A binder for this site on [ribosomal protein bS18]-alanine N-acetyltransferase from Marinobacter had a mixed surface to match. Aliphatic side chains lay across β-strands, close to acidic and basic groups and to loops bearing tyrosines. The chemical problem was to cover nonpolar surface without stripping water from polar groups and leaving them unpaired.

Target sequence: MGDRTKAYQQVAQGDLIIDNLTPKELPTILEIERGCHSNPWSAGIFEDCFKSTYRLWAARRNGELAGFAVVAYQYDEAHLLNLCVAPAARGLGVARRLLQYLIARSGHDGMQLLLLEVRHSNRPAYRLYCSEGFEQVGVRPDYYPAPNGRENARVMTRPCLL

Starting design, a helical minibinder of 92 residues: GLGELIRELHEAMEGARTPEERREVSRRFVGRLLAHARRDPEAFQVAAEAAARRRPGISFILDLVIAAVYDEESRRRAAEILRERYGVPLPD

Here is the predicted structure of the unmutated complex.
Amino acid sequence: MGDRTKAYQQVAQGDLIIDNLTPKELPTILEIERGCHSNPWSAGIFEDCFKSTYRLWAARRNGELAGFAVVAYQYDEAHLLNLCVAPAARGLGVARRLLQYLIARSGHDGMQLLLLEVRHSNRPAYRLYCSEGFEQVGVRPDYYPAPNGRENARVMTRPCLL
Amino acid sequence: GLGELIRELHEAMEGARTPEERREVSRRFVGRLLAHARRDPEAFQVAAEAAARRRPGISFILDLVIAAVYDEESRRRAAEILRERYGVPLPD
């Protein structure tokens, strides 16, 4: 059994390449999405994103999809709608690389502000966003579904160019 | 009512073509939105969520109004953004 080879591949920090997410990857996108969120997006939501002016970014490690981000542009504001990293690729800086890329790309595309909502309880995402220059500017009470009711969202923003 | 006010904001923002036009629209509407949010924060949040689904371009302004009535820290941060980005001084 080649378990050493598989373990080596999973820990290897090879070239992380950011490029366009593609519709052919939808089965893999859904698998990763289900590992990220208790209320995952449906296939239909992703299909709609591919048909619009949204920006769908992929992070690839050794040619394999390791994570993705979905950004919607509205006038001069960029809304980060989804940022997701496969469980096997966590702890390797993939989310930070995607976030840094989409920030820079949004600024290049003429956006002036990034904004997002994040579950109050998602401390790792909150810390990541703060470390990349986002700040909380508000709360949406009871915004997200949760096992015993609903959970608040933090509303966070940053300028595209700091 | 509140639904009509949010519809008017949406239509005005749709017609705004420049940052300065968006700032002028914001100045016309934010005080009136704040009055509603102060009077009934829960009803305001329901209306804002429904509006955000129809028109993302006004969702951030509505978020800032909600923040302005949530607590003092959120109000201070929201007021700074409303002033700097949207040209709106808060009355308080």

Every structure and every effect on binding described here was computed by a predictive model, and none was measured. Each design was made from the best design so far and compared with it. Mutations were always in the binder, and the target's residues are identified as such.

Y86→E, in helix 5, ranked worse than the starting design. The tyrosine had formed a hydrogen bond with target E77, whereas the mutant could not be placed reliably on the target. A tyrosine hydroxyl can donate a hydrogen bond to a carboxylate, so glutamate probably replaced a useful partner with a repelling charge.

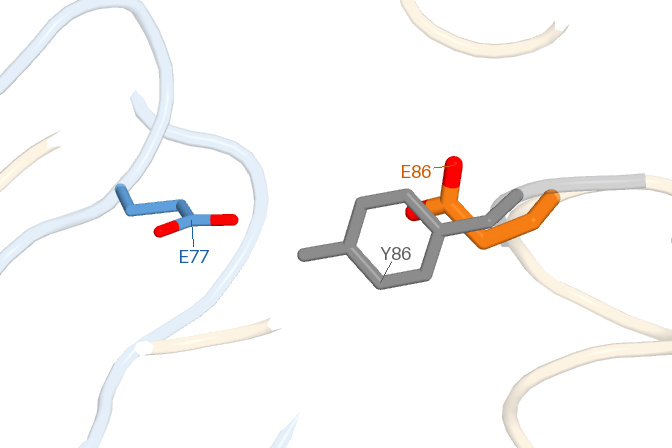
Y86→E overlaid on the earlier pose beside target E77, with the old side chain in gray, the new one in orange and the target's residues in blue. These views use one predicted model apiece and draw its polar contacts as dashes; the text counts only contacts that most of the models share.

Q45→A, in helix 3, left the ranking about where it was. Glutamine had rested against target P141, and alanine only grazed that proline and target R140. The lost packing seemed to be worth little, and the mutation was not kept.

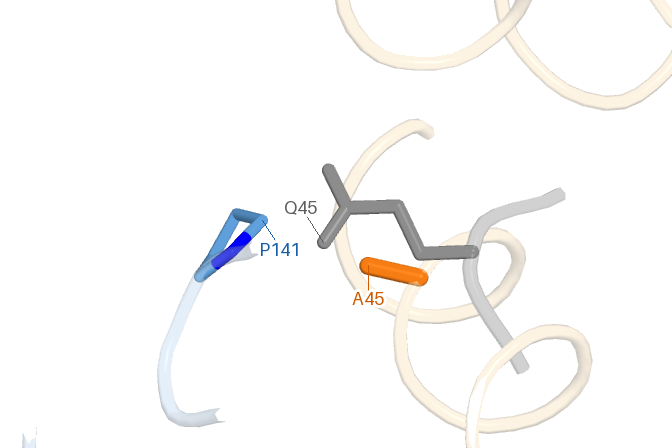
Q45→A shown with target P141.

The calculation disfavored S74→A in helix 5. Serine had made only glancing contact with target V137 and G138, yet without its hydroxyl the binder's position became uncertain. Such faint contacts did not explain the result.

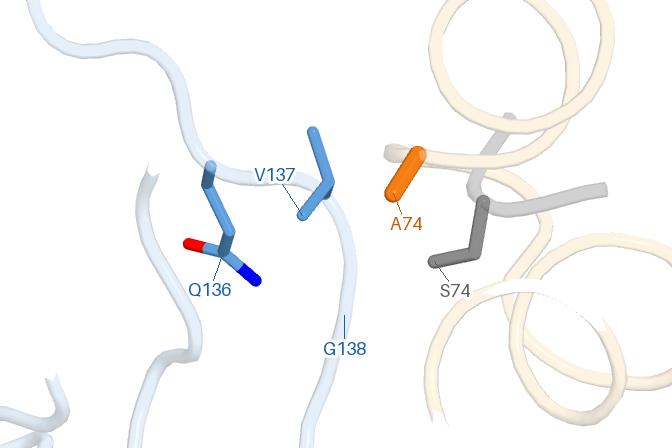
S74→A near target Q136, V137 and G138.

R77→F, a turn further along helix 5, was expected to reduce affinity. Arginine had formed a salt bridge with target E135, and the mutant gave no dependable model of the complex. A phenyl ring offered neither charge nor hydrogen-bond donors, and either loss might have mattered.

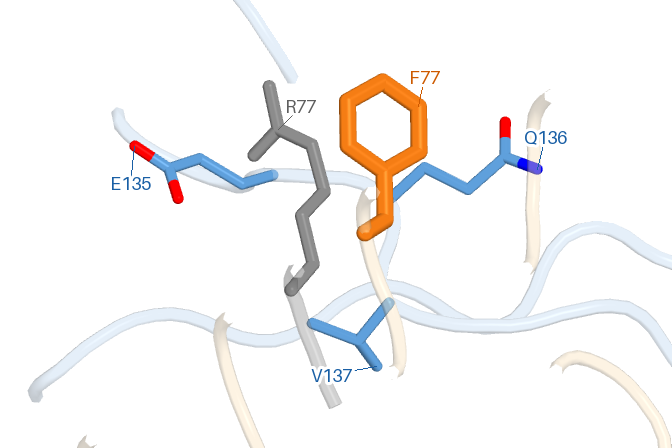
R77→F alongside target E135, Q136 and V137.

With F60→Y in helix 4, the design ranked worse. Phenylalanine had nestled among target L113, L115, V137 and T157, a largely nonpolar patch on the strands. The tyrosine version had no convincing bound arrangement, perhaps because its hydroxyl crowded the patch or was costly to bury there.

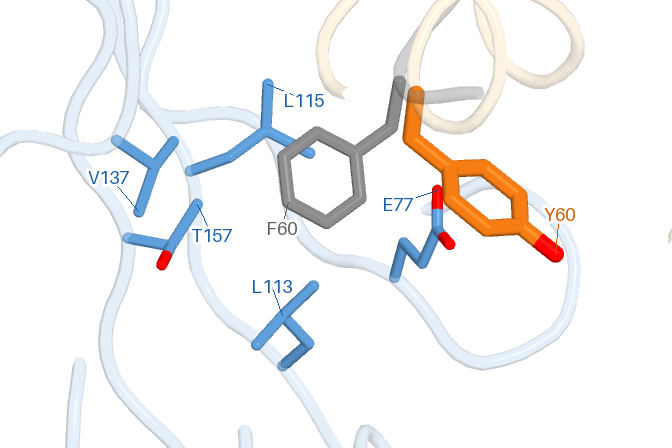
F60→Y overlaid on the earlier pose among target E77, L113, L115, V137 and T157.

Y70→E, also in helix 4, was expected to hurt binding. The ring had lain against target V139, and once it was gone the docking was unreliable. A smaller, charged side chain was presumably a poor cover for valine.

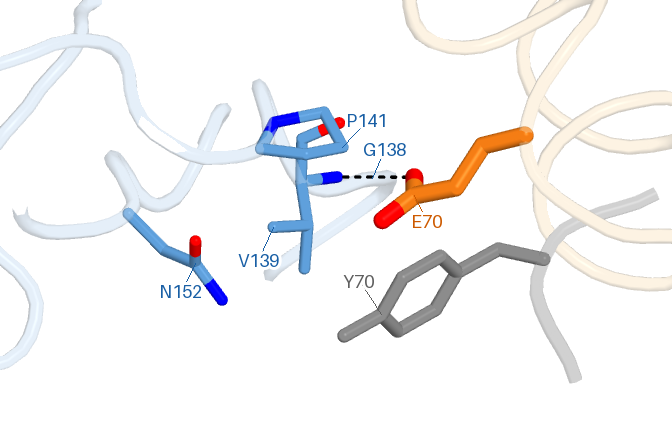
Y70→E with target G138, V139, P141 and N152.

The combination P19→A + D63→E + A79→R + R85→L was disfavored by the calculation. R85 had formed salt bridges with target D76 and E77 and leaned on target L113. D63 had paired with target R140 and touched target V155, although it sat near the like charge of target E117. P19 had only brushed target Y75, and A79 had no consistent partner. The mutant could not be positioned with confidence. Losing the charge of R85 was a plausible cause, but no single mutation could be blamed.

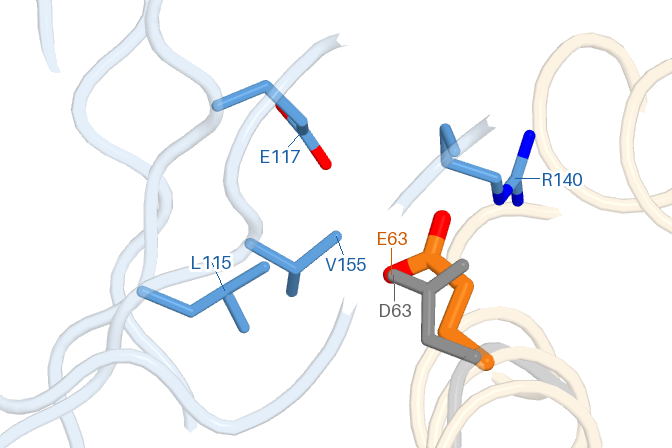
D63→E overlaid on the earlier pose with target L115, E117, R140 and V155.

A67→N, in helix 4, was expected to enhance affinity over the starting design. Alanine had scarcely reached target V137 and G138, while asparagine made a hydrogen bond to the backbone of target V139. A short amide is well suited to pairing with exposed backbone groups on a strand, which probably accounted for the gain. Elsewhere, the backbone of binder P56 acquired a hydrogen bond to target H79. This became the best design so far, and N67 was carried forward.

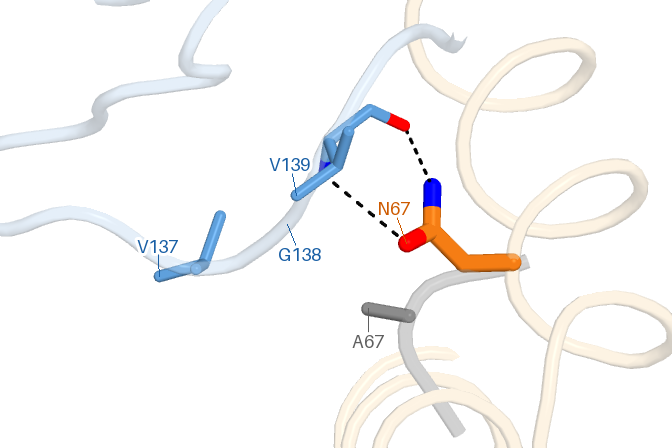
A67→N beside target V137, G138 and V139.

Adding P89→E made no appreciable difference to the ranking. Neither residue at this loop position kept up any contact with the target. The hydrogen bond between binder P56 and target H79 disappeared at no evident cost, suggesting that it had contributed little. The design with A67→N alone remained the best so far.

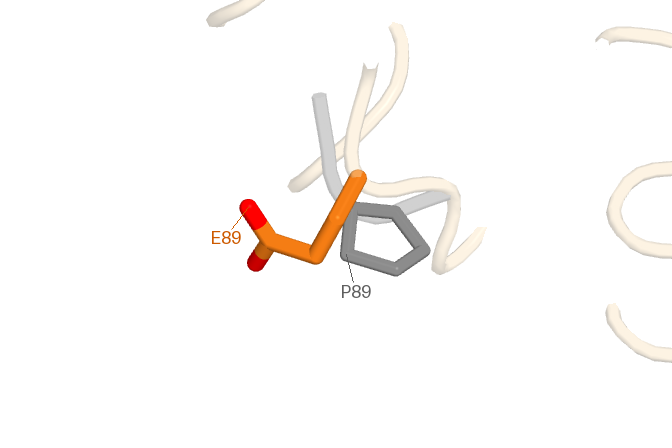
P89→E, with no target residue near enough to be drawn.

R77→W ranked far worse. In the best design so far, the arginine lay against target V137, and with tryptophan no trustworthy complex emerged. As with phenylalanine, a rigid aromatic group seemed a poor substitute for a flexible, charged chain, even next to a valine.

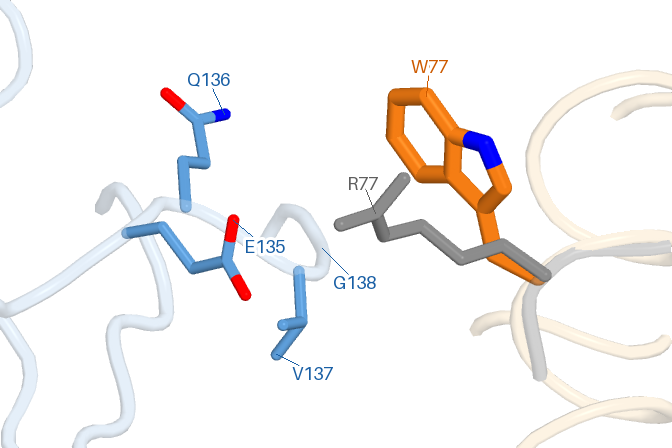
R77→W overlaid on the earlier pose by target E135, Q136, V137 and G138.

At the same position, R77→N was strongly disfavored by the calculation. The binder's placement was again unresolved, and asparagine may have been too short to reproduce the packing against target V137. Since aromatic and small polar replacements had both ranked lower, the position appeared to need arginine's combination of reach, flexibility and charge.

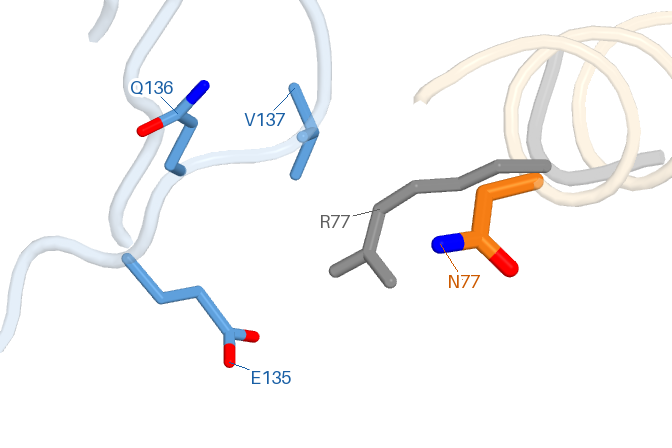
R77→N overlaid on the earlier pose by target E135, Q136 and V137.

M13→F + A48→R + F60→E + R77→M was expected to reduce affinity greatly. M13 had lacked a stable contact and A48 had only skimmed target R140, but F60 had covered target L113, L115, V137, V155 and T157, and R77 had also met target V137. No credible binding mode remained. Putting a carboxylate on the nonpolar patch was likely to be expensive, though its effect could not be separated from the others.

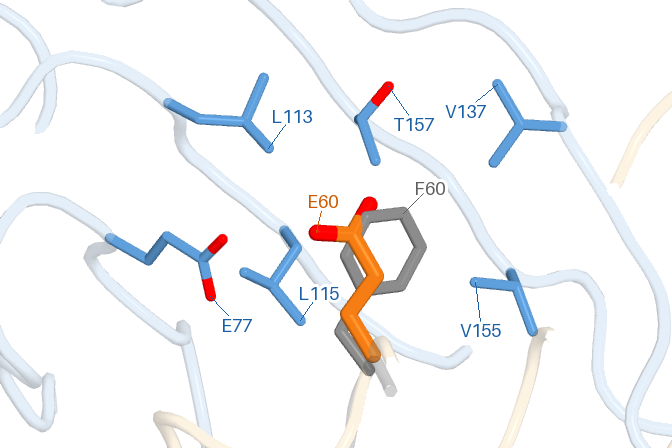
F60→E overlaid on the earlier pose among target E77, L113, L115, V137, V155 and T157.

A large drop in rank followed R85→D in helix 5. Arginine had bridged to target D76 and E77 while packing against target E77 and L113, and the mutant could not be docked with any certainty. Aspartate would have brought a negative charge to an acidic patch, with less length for packing. This single mutation supported the earlier suspicion that R85 mattered.

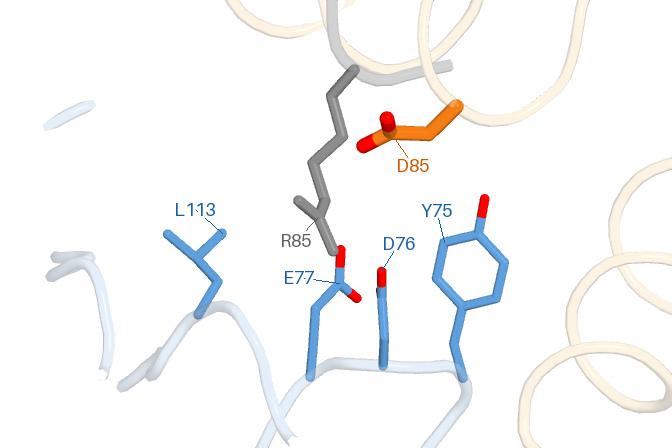
R85→D with target Y75, D76, E77 and L113.

R22→N, in helix 2, was expected neither to help nor to hurt. Both side chains rested on target Y75, so in this design the contact apparently required neither length nor positive charge. R22 was retained.

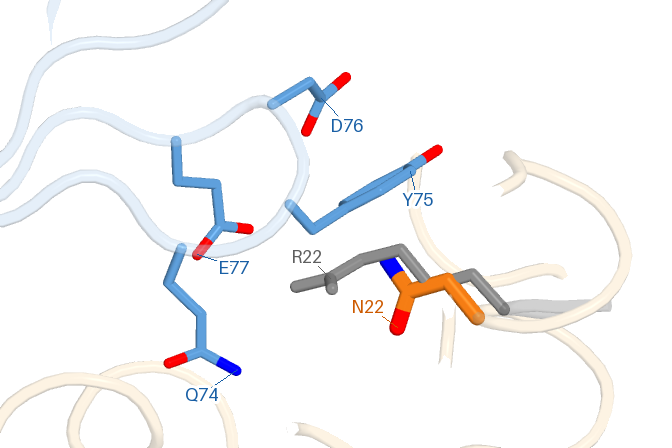
R22→N near target Q74, Y75, D76 and E77.

The calculation strongly favored A52→F in helix 3. Alanine had hardly reached target Y143, whereas phenylalanine packed against both that tyrosine and target R140. An aromatic ring can lie against another ring or along an arginine side chain, and here it probably filled space that a methyl group had left open. F52 joined N67 in the best design so far.

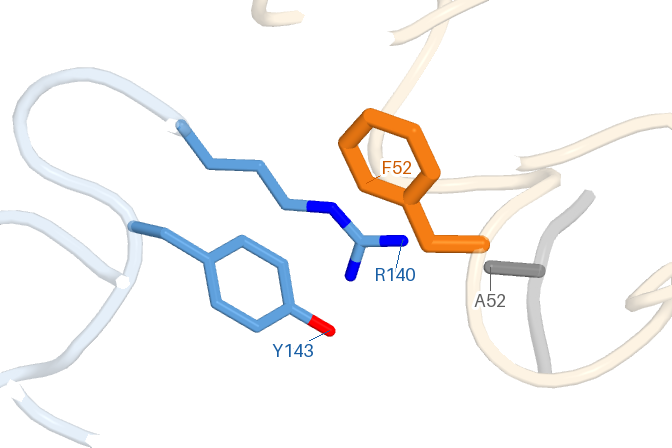
A52→F with target R140 and Y143.

On that background, A16→V + V46→A + E49→N + P89→E ranked better. V16 gave a binder loop new packing against target Y75. In helix 3, N49 gave up the salt bridge that glutamate had made with target R150, kept the contact with target Y143 and formed a hydrogen bond to the backbone of target P141. Positions 46 and 89 had no lasting contact before or after.

Unchanged residues also gained partners: binder R22 formed a salt bridge with target E77, and binder R53 packed against target Y143 and hydrogen-bonded to its backbone. V16 and N49 were plausible contributors, but neither was tested alone. All four mutations were carried forward.

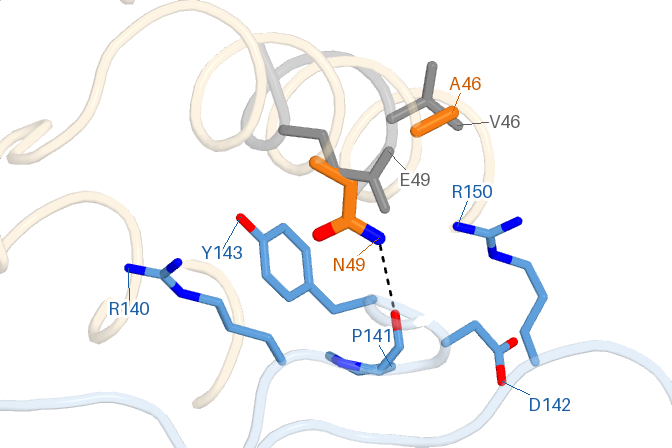
E49→N and V46→A shown with target R140, P141, D142, Y143 and R150.

M13→H + R17→L + R53→I + Y70→F was expected to hurt binding. H13 kept methionine's packing against target Q74 and added hydrogen bonds to it. L17, like the arginine before it, only grazed target Y75, and F70 preserved the ring's contacts with target V139 and P141. I53 still touched target Y143 and removed a positive charge from beside target R150, but it lost the hydrogen bond to the backbone of target Y143. That loss may have outweighed the apparent gains, although the combined change left the cause open. None of these mutations was kept.

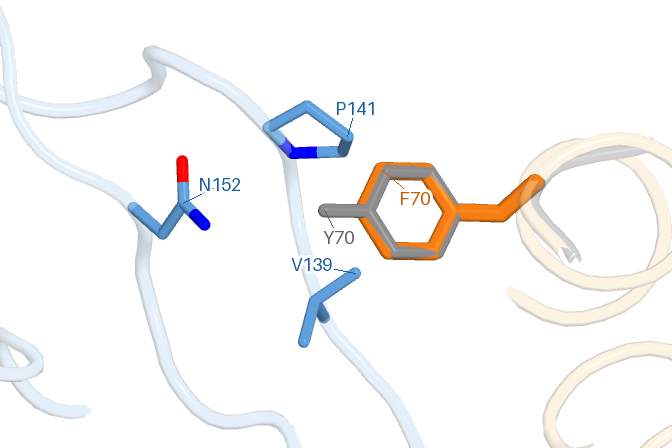
Y70→F beside target V139, P141 and N152.

The best design overall carried A16→V + V46→A + E49→N + A52→F + A67→N + P89→E. It ranked far better than the starting design, and its interface was predicted with confidence.

Final sequence: GLGELIRELHEAMEGVRTPEERREVSRRFVGRLLAHARRDPEAFQAAANAAFRRRPGISFILDLVINAVYDEESRRRAAEILRERYGVELPD

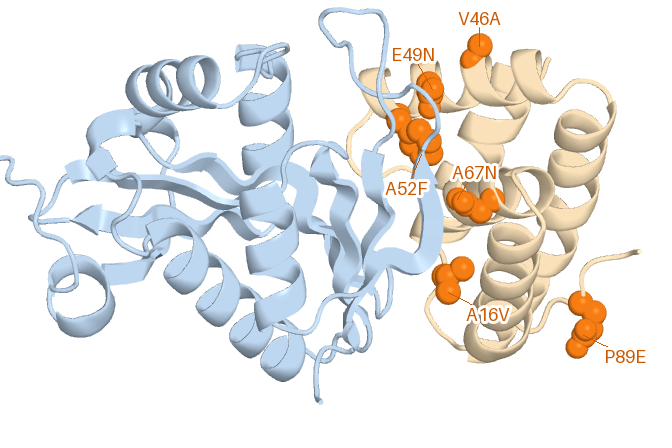
The whole final complex, with the target in pale blue, the binder in pale orange and the side chains that differ from the start as orange spheres.

The predictions favored a binder that laid aromatic rings on this target: F60 on the patch formed by target L113, L115, V137 and T157, F52 against target R140 and Y143, and Y70 over target V139 and P141. They also favored hydrogen bonds to the target's backbone, most clearly from N67 to target V139. Similar bonds from N49 and R53, and the packing of V16 against target Y75, were supported only by designs with several mutations.

On helix 5, the calculation preferred a long cation and a hydrogen-bond donor, R85 and Y86, facing the acidic patch of target D76 and E77. It preferred serine to alanine at position 74, for unclear reasons, and arginine over every alternative tried at position 77. In the final model, R77 lay against target V137 and hydrogen-bonded to the backbone of target Q136.

Binder positions 22, 45 and 89 tolerated the substitutions tested, although R22 and Q45 both made additional polar contacts in the final model. The changes to avoid, according to the predictions, were acidic residues at positions 70, 85 and 86, a hydroxyl or probably a charge at position 60, and aromatic or short side chains at position 77.